Editing a minibinder against an IraD/Gp25-like protein

The target was an IraD/Gp25-like domain-containing protein from Campylobacterales: MIRVYAVSIGKSINRILKTPLVTRAMRPEFGSRLYELRDREFNDEYKLLATRYTYEAIKKYEPRVKVEKVNFKLDPVSGVVTLVITLTNGEIVEVKND

The starting design was an 89-residue minibinder: GDEKEDKKMDKEMKEIEKIAVKESKQTVELMKDYKNSFKKEAKANKGKGSRVMRRLRKKRRRILRLMREQKKMAEEDLKEYEAEKAAAQ

In silico complex, binder last:
Amino acid sequence: MIRVYAVSIGKSINRILKTPLVTRAMRPEFGSRLYELRDREFNDEYKLLATRYTYEAIKKYEPRVKVEKVNFKLDPVSGVVTLVITLTNGEIVEVKND
Amino acid sequence: GDEKEDKKMDKEMKEIEKIAVKESKQTVELMKDYKNSFKKEAKANKGKGSRVMRRLRKKRRRILRLMREQKKMAEEDLKEYEAEKAAAQ
């Protein structure tokens, strides 16, 4: 059986979350507000906002799945936060907020 | 004074937590975690000077702003749910 390649859920979610919302000429735009947090301190506010932005963007732009849970990994060397997103289909998607 | 404003803000946070029960479970827990972490920080730093107390009050105000936003989002989601339910009848 030959499968037609489609955008994987993981690639789609990475695209959605890493695309900054640009509101200059057109609204609403594809993407998320996750970029607003890139240089912020990793704290409780970060976790709340990142989780909120992830639920909002995936609800709007990725109808194949829903977010079940968002967890976080902090790279102690680079300081980069990785979102570890558990989806209702059982998949786990990692998104670096760099 | 300033302490009365802090108590007023804390009271509103408790009221918002009651409404937020209709949010996603994780979002509610993160909101409670942030509030509780702040309360521990405020208790640990009570009386440590005007600069520290101003920083704590600013943070309290920011937390309340985030909770008000979550309340508004929860109210909008409820309105959407009720509209979908009515349309399905």

The site comprised the target's helical residues from D44 to K59, loop residues K66 and V67, and strand residues K69 and V70. The binder faced it with helices 2 and 3. Every structure and binding outcome here was predicted, and none was measured. Each variant was made from the current lead, the best design up to that point.

The first edit, Q26N, shortened a helix 2 glutamine that lay against target T51, K69 and V70 and hydrogen-bonded to Y55 and the V70 backbone. In silico, it left affinity about unchanged, and it was not kept. Asparagine retained the K69 contact and the backbone bond, which may have been enough in this setting.

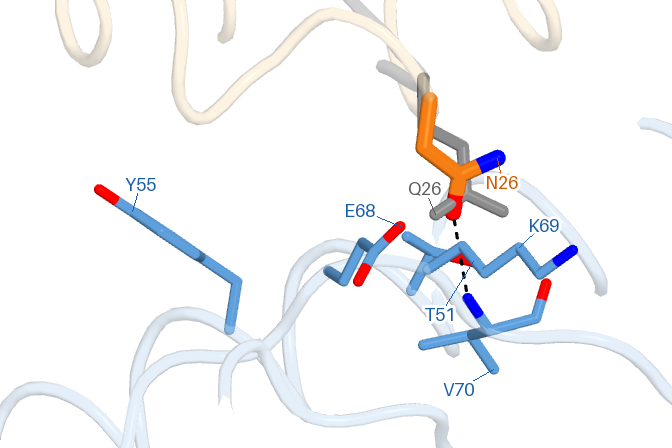
Q26N beside target T51, Y55, E68, K69 and V70, with the old side chain gray, the new one orange and target residues blue. Each close-up shows one of several predicted models, with close polar atoms joined by dashes; only those that persist from model to model count as bonds in the text.

Q26R replaced the same glutamine, which bridged the target's helix and strand, with a long, positive side chain. Predicted binding came out far weaker than for the current lead. No reliable complex emerged, perhaps because arginine was too long or was repelled by target K69.

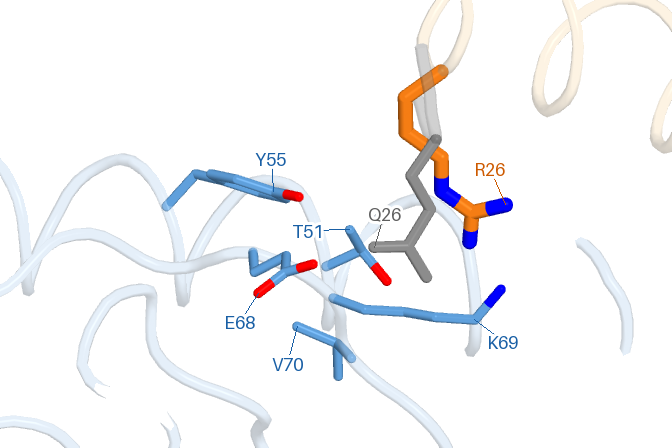
Q26R laid onto the earlier pose, with target T51, Y55, E68, K69 and V70.

Q70W put tryptophan on helix 3, where glutamine had hydrogen-bonded to target R52. The modelled variant looked like a worse binder than the current lead. Its placement was uncertain, but the bulky ring may have been hard to accommodate beside that arginine.

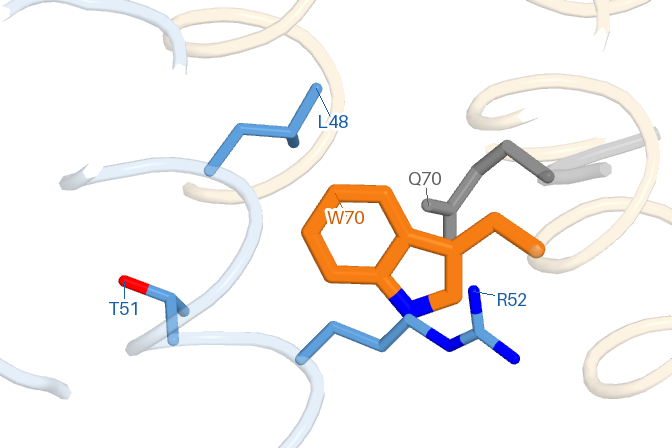
Q70W with target L48, T51 and R52.

Q26F exchanged the amide that bonded to target Y55 and V70 for an aromatic ring. In silico, affinity fell sharply. The binder found no convincing position, plausibly because phenylalanine added bulk while offering neither hydrogen bond.

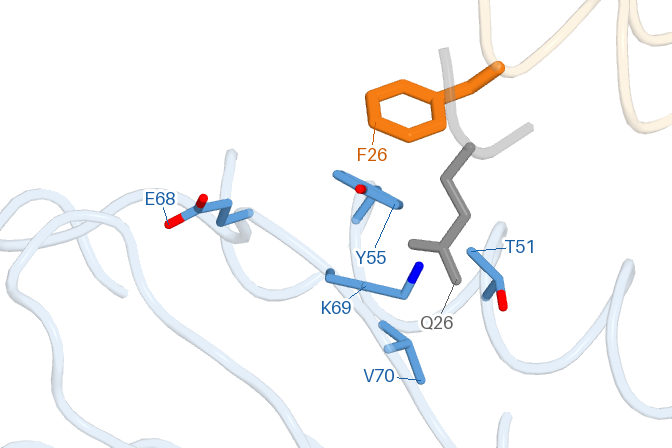
Q26F laid onto the earlier pose, with target T51, Y55, E68, K69 and V70.

L66Q made a helix 3 position polar. Its leucine had rested against target E45, while its backbone hydrogen-bonded to target R52. Computed binding came out much weaker than for the current lead. There were no trustworthy new contacts to inspect, but glutamine has the same backbone, so the side chain's packing was the likelier cause.

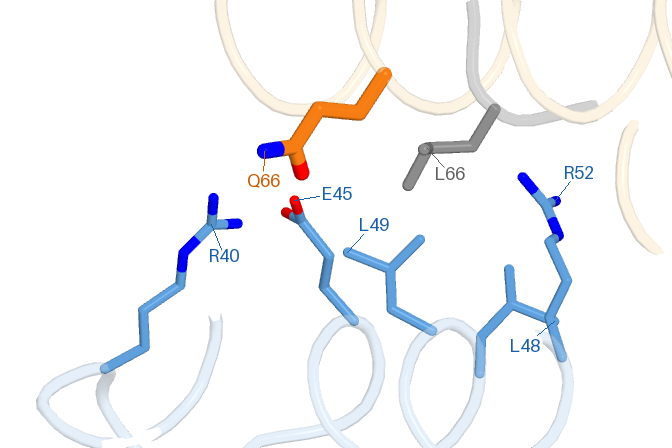
L66Q laid onto the earlier pose, with target R40, E45, L48, L49 and R52.

R62M removed the charge of a helix 3 arginine that packed against target E45 and formed a salt bridge with it. In the prediction, this variant looked like a far worse binder than the current lead. It had no well-defined docking, probably because methionine could not pair with the acid.

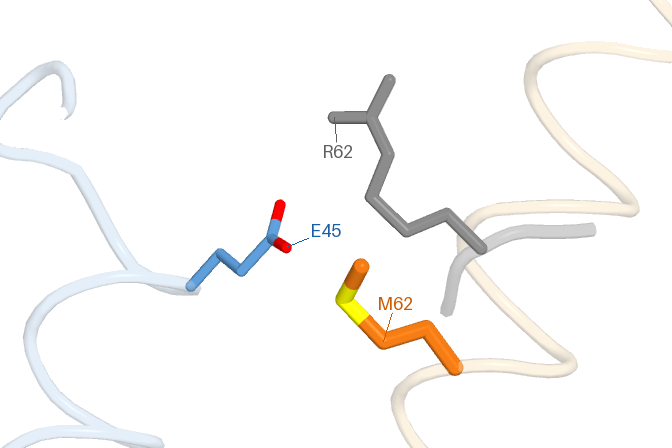
R62M with target E45.

L66Y placed a large aromatic residue where leucine had touched target E45. The edit was predicted to lower affinity greatly. No dependable structure of the complex resulted, and tyrosine may simply have been too big for the space.

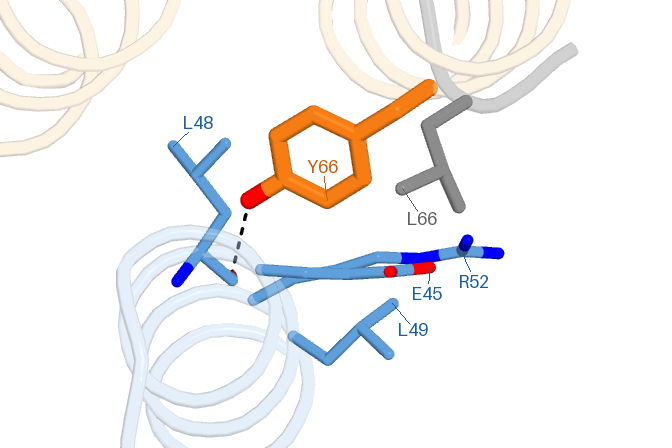
L66Y with target E45, L48, L49 and R52.

T27M lengthened a helix 2 residue that had only grazed target L48, T51 and Y55. Predicted binding came out stronger, and this variant became the current lead. Methionine packed against all three and against target R52. Its flexible, nonpolar chain probably filled space that threonine could not reach.

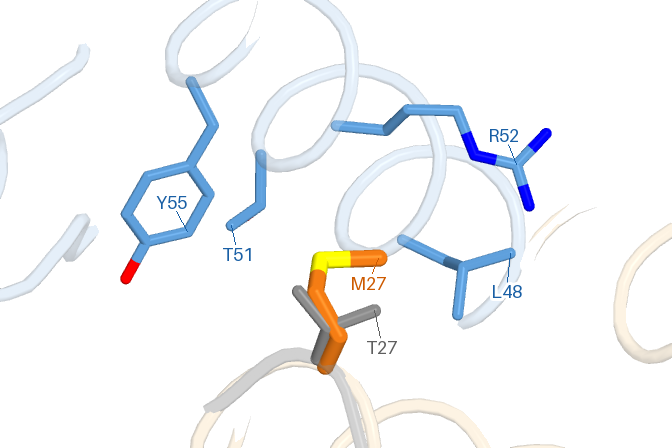
T27M with target L48, T51, R52 and Y55.

L66E introduced an acid in place of the leucine, which now contacted target L48 as well as E45. The modelled variant looked like a much worse binder than the current lead and could not be placed with confidence. Repulsion from E45 may have contributed, but the glutamine and tyrosine results suggested a broader need for leucine's size and nonpolar character.

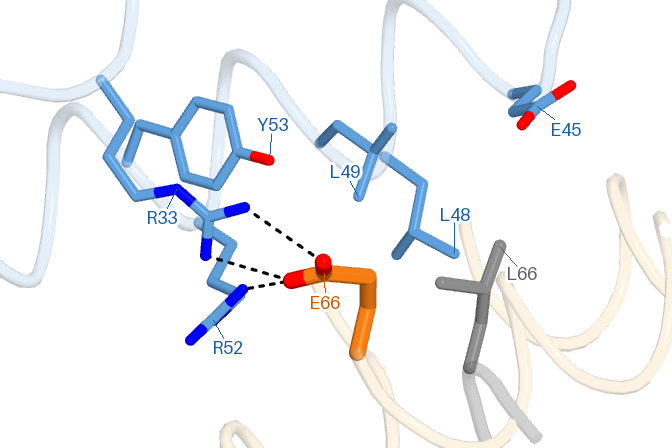
L66E with target R33, E45, L48, L49, R52 and Y53.

E23N swapped a helix 2 glutamate, which had no consistent target contact, for a shorter, neutral amide. In silico, affinity rose greatly, and the edit joined T27M in the current lead. Asparagine settled against target Y55. Elsewhere, binder E84 gained a salt bridge to target K66, and binder Q70 lost its bond to target R52. Removing the charge may have let this end of the binder sit closer.

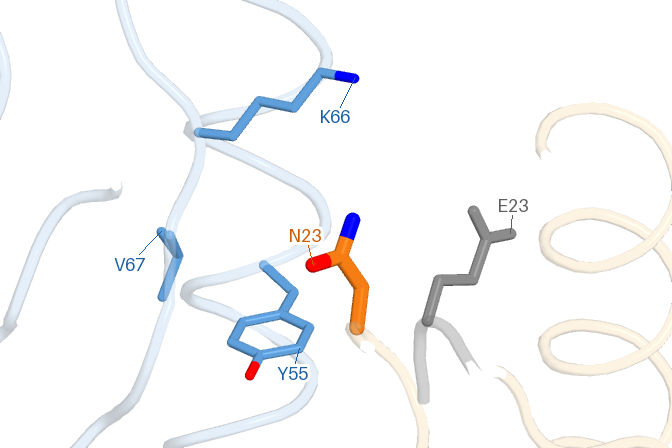
E23N with target Y55, K66 and V67.

R62Y put tyrosine in place of the arginine paired with target E45. Computed binding came out far weaker than for the current lead, with no credible binding arrangement. Like methionine, tyrosine lacked a positive charge, which pointed to the salt bridge as the important feature.

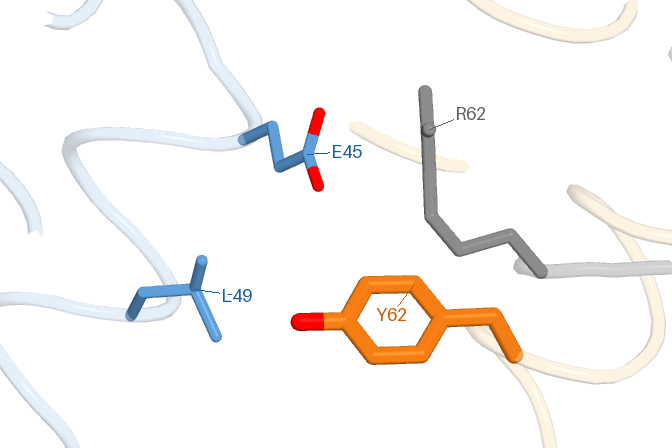
R62Y with target E45 and L49.

L78K put a charge on helix 3, at a leucine with no lasting target contact. The variant looked like a worse binder than the current lead in the model. Lysine made no steady contact either. Binder S24 now touched target Y55 and binder Q70 regained target R52, while binder E84 lost its bridge to target K66. Direct contacts did not explain the result.

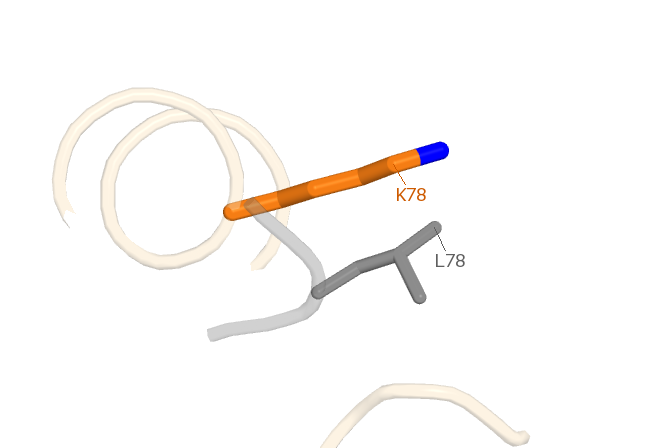
L78K, with no target residue near enough to draw.

Q26N was then made in the lead carrying E23N/T27M, where glutamine touched target K69 and V70 and bonded to Y55 and the V70 backbone. In silico, affinity dropped steeply. Asparagine held no stable contact, the binder shifted, and its M27 came away from target T51. An edit tolerated earlier was now costly, perhaps because the revised interface depended more on glutamine's reach.

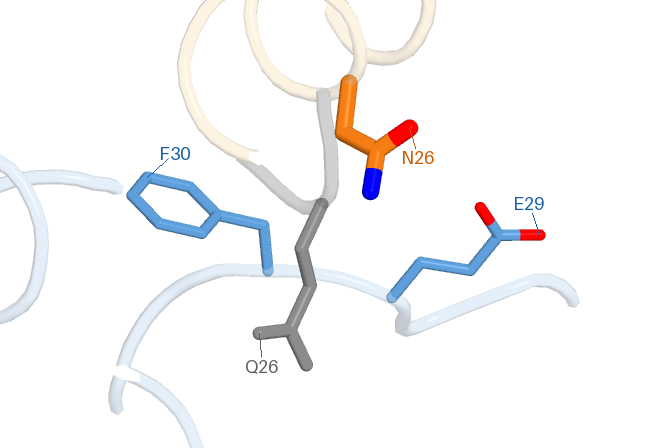
Q26N with the old binder laid onto the new pose, beside target E29 and F30.

L30A trimmed a helix 2 leucine nestled among target K47, L48 and T51. Predicted binding came out much weaker than for the current lead. The complex was poorly defined, and alanine's single methyl group probably left that patch uncovered.

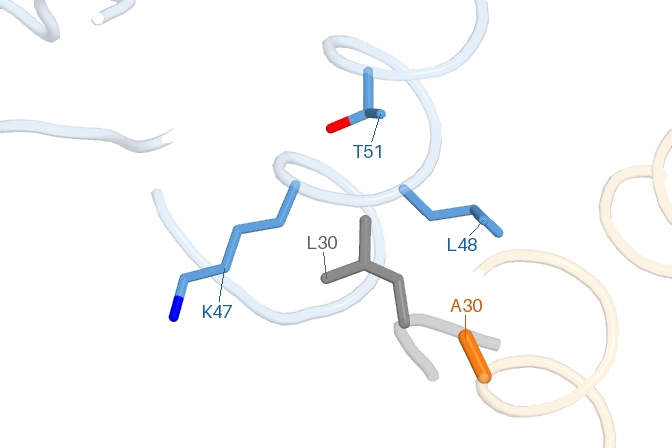
L30A laid onto the earlier pose, with target K47, L48 and T51.

L30M offered the same patch of target K47, L48 and T51 an unbranched nonpolar chain. This modelled variant looked like a far worse binder than the current lead, and its position was unresolved. Together with alanine, it suggested that the patch needed leucine's particular shape as well as its hydrophobicity.

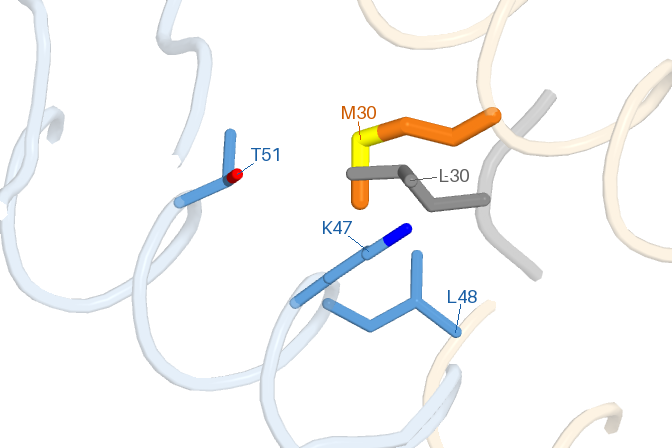
L30M with target K47, L48 and T51.

M31Q replaced a helix 2 methionine that leaned on target L48 with a polar residue of similar length. The edit was predicted to lower affinity greatly. Glutamine only brushed L48, although binder L66 gained contact with target L49. An amide was probably a poor partner for the target's leucine.

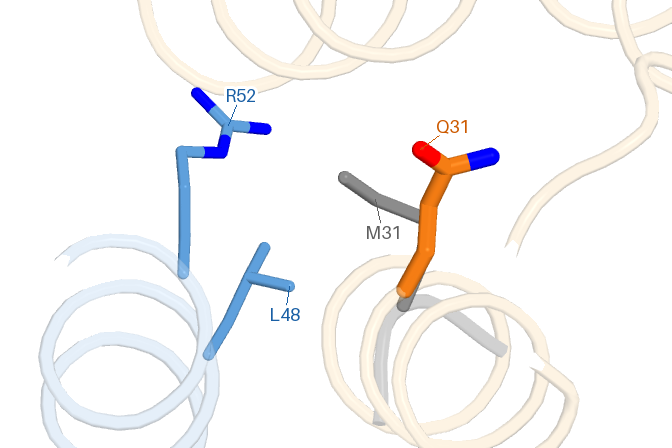
M31Q with target L48 and R52.

M27S shortened the methionine that lay across target T51, R52 and Y55. Computed binding came out far weaker than for the current lead. Serine scarcely reached target L48 and T51. Binder Q26 regained target T51 and binder Q70 regained target R52, but binder E84 lost target K66. Like the original threonine, serine seemed too small and polar to fill this space.

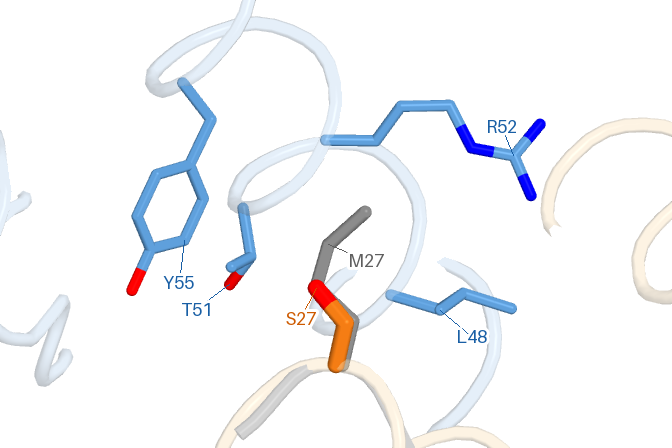
M27S with target L48, T51, R52 and Y55.

The best design overall carried E23N/T27M, had a confidently modelled interface, and was predicted to bind far better than the start: GDEKEDKKMDKEMKEIEKIAVKNSKQMVELMKDYKNSFKKEAKANKGKGSRVMRRLRKKRRRILRLMREQKKMAEEDLKEYEAEKAAAQ

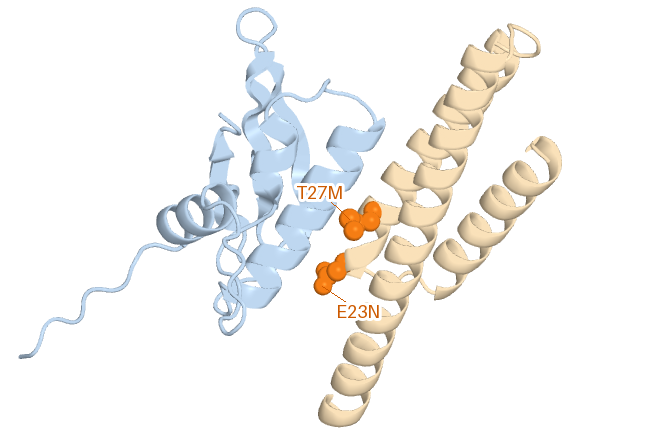
The final complex, with the target pale blue, the binder pale orange and the E23N/T27M side chains as orange spheres.

Taken together, the predictions favored a binder whose helix 2 covered the target's L48, T51 and Y55 surface with well-fitted nonpolar side chains: methionine at 27 and 31 and leucine at 30. Beside these they favored two neutral amides, asparagine at 23 against target Y55 and glutamine at 26 reaching both Y55 and the V70 backbone. On helix 3, they favored leucine at 66 and a positive arginine at 62 opposite target E45.

Other contacts in the final model were never tested by edits. Binder Y34 and S37 hydrogen-bonded to target E45 and D44, respectively, and binder M73 lay against target R52 and E56. Salt bridges joined binder E69 to target R52, binder D77 and E80 to target K59, and binder E84 to target K66.

The predictions argued against small polar residues at binder position 27, glutamine at 31, tryptophan at 70, lysine at 78 and loss of the charge at 62. They also disfavored every replacement tried for the leucines at 30 and 66, and both larger residues tried at 26. Once E23N/T27M was present, even shortening Q26 by one carbon was an edit to avoid.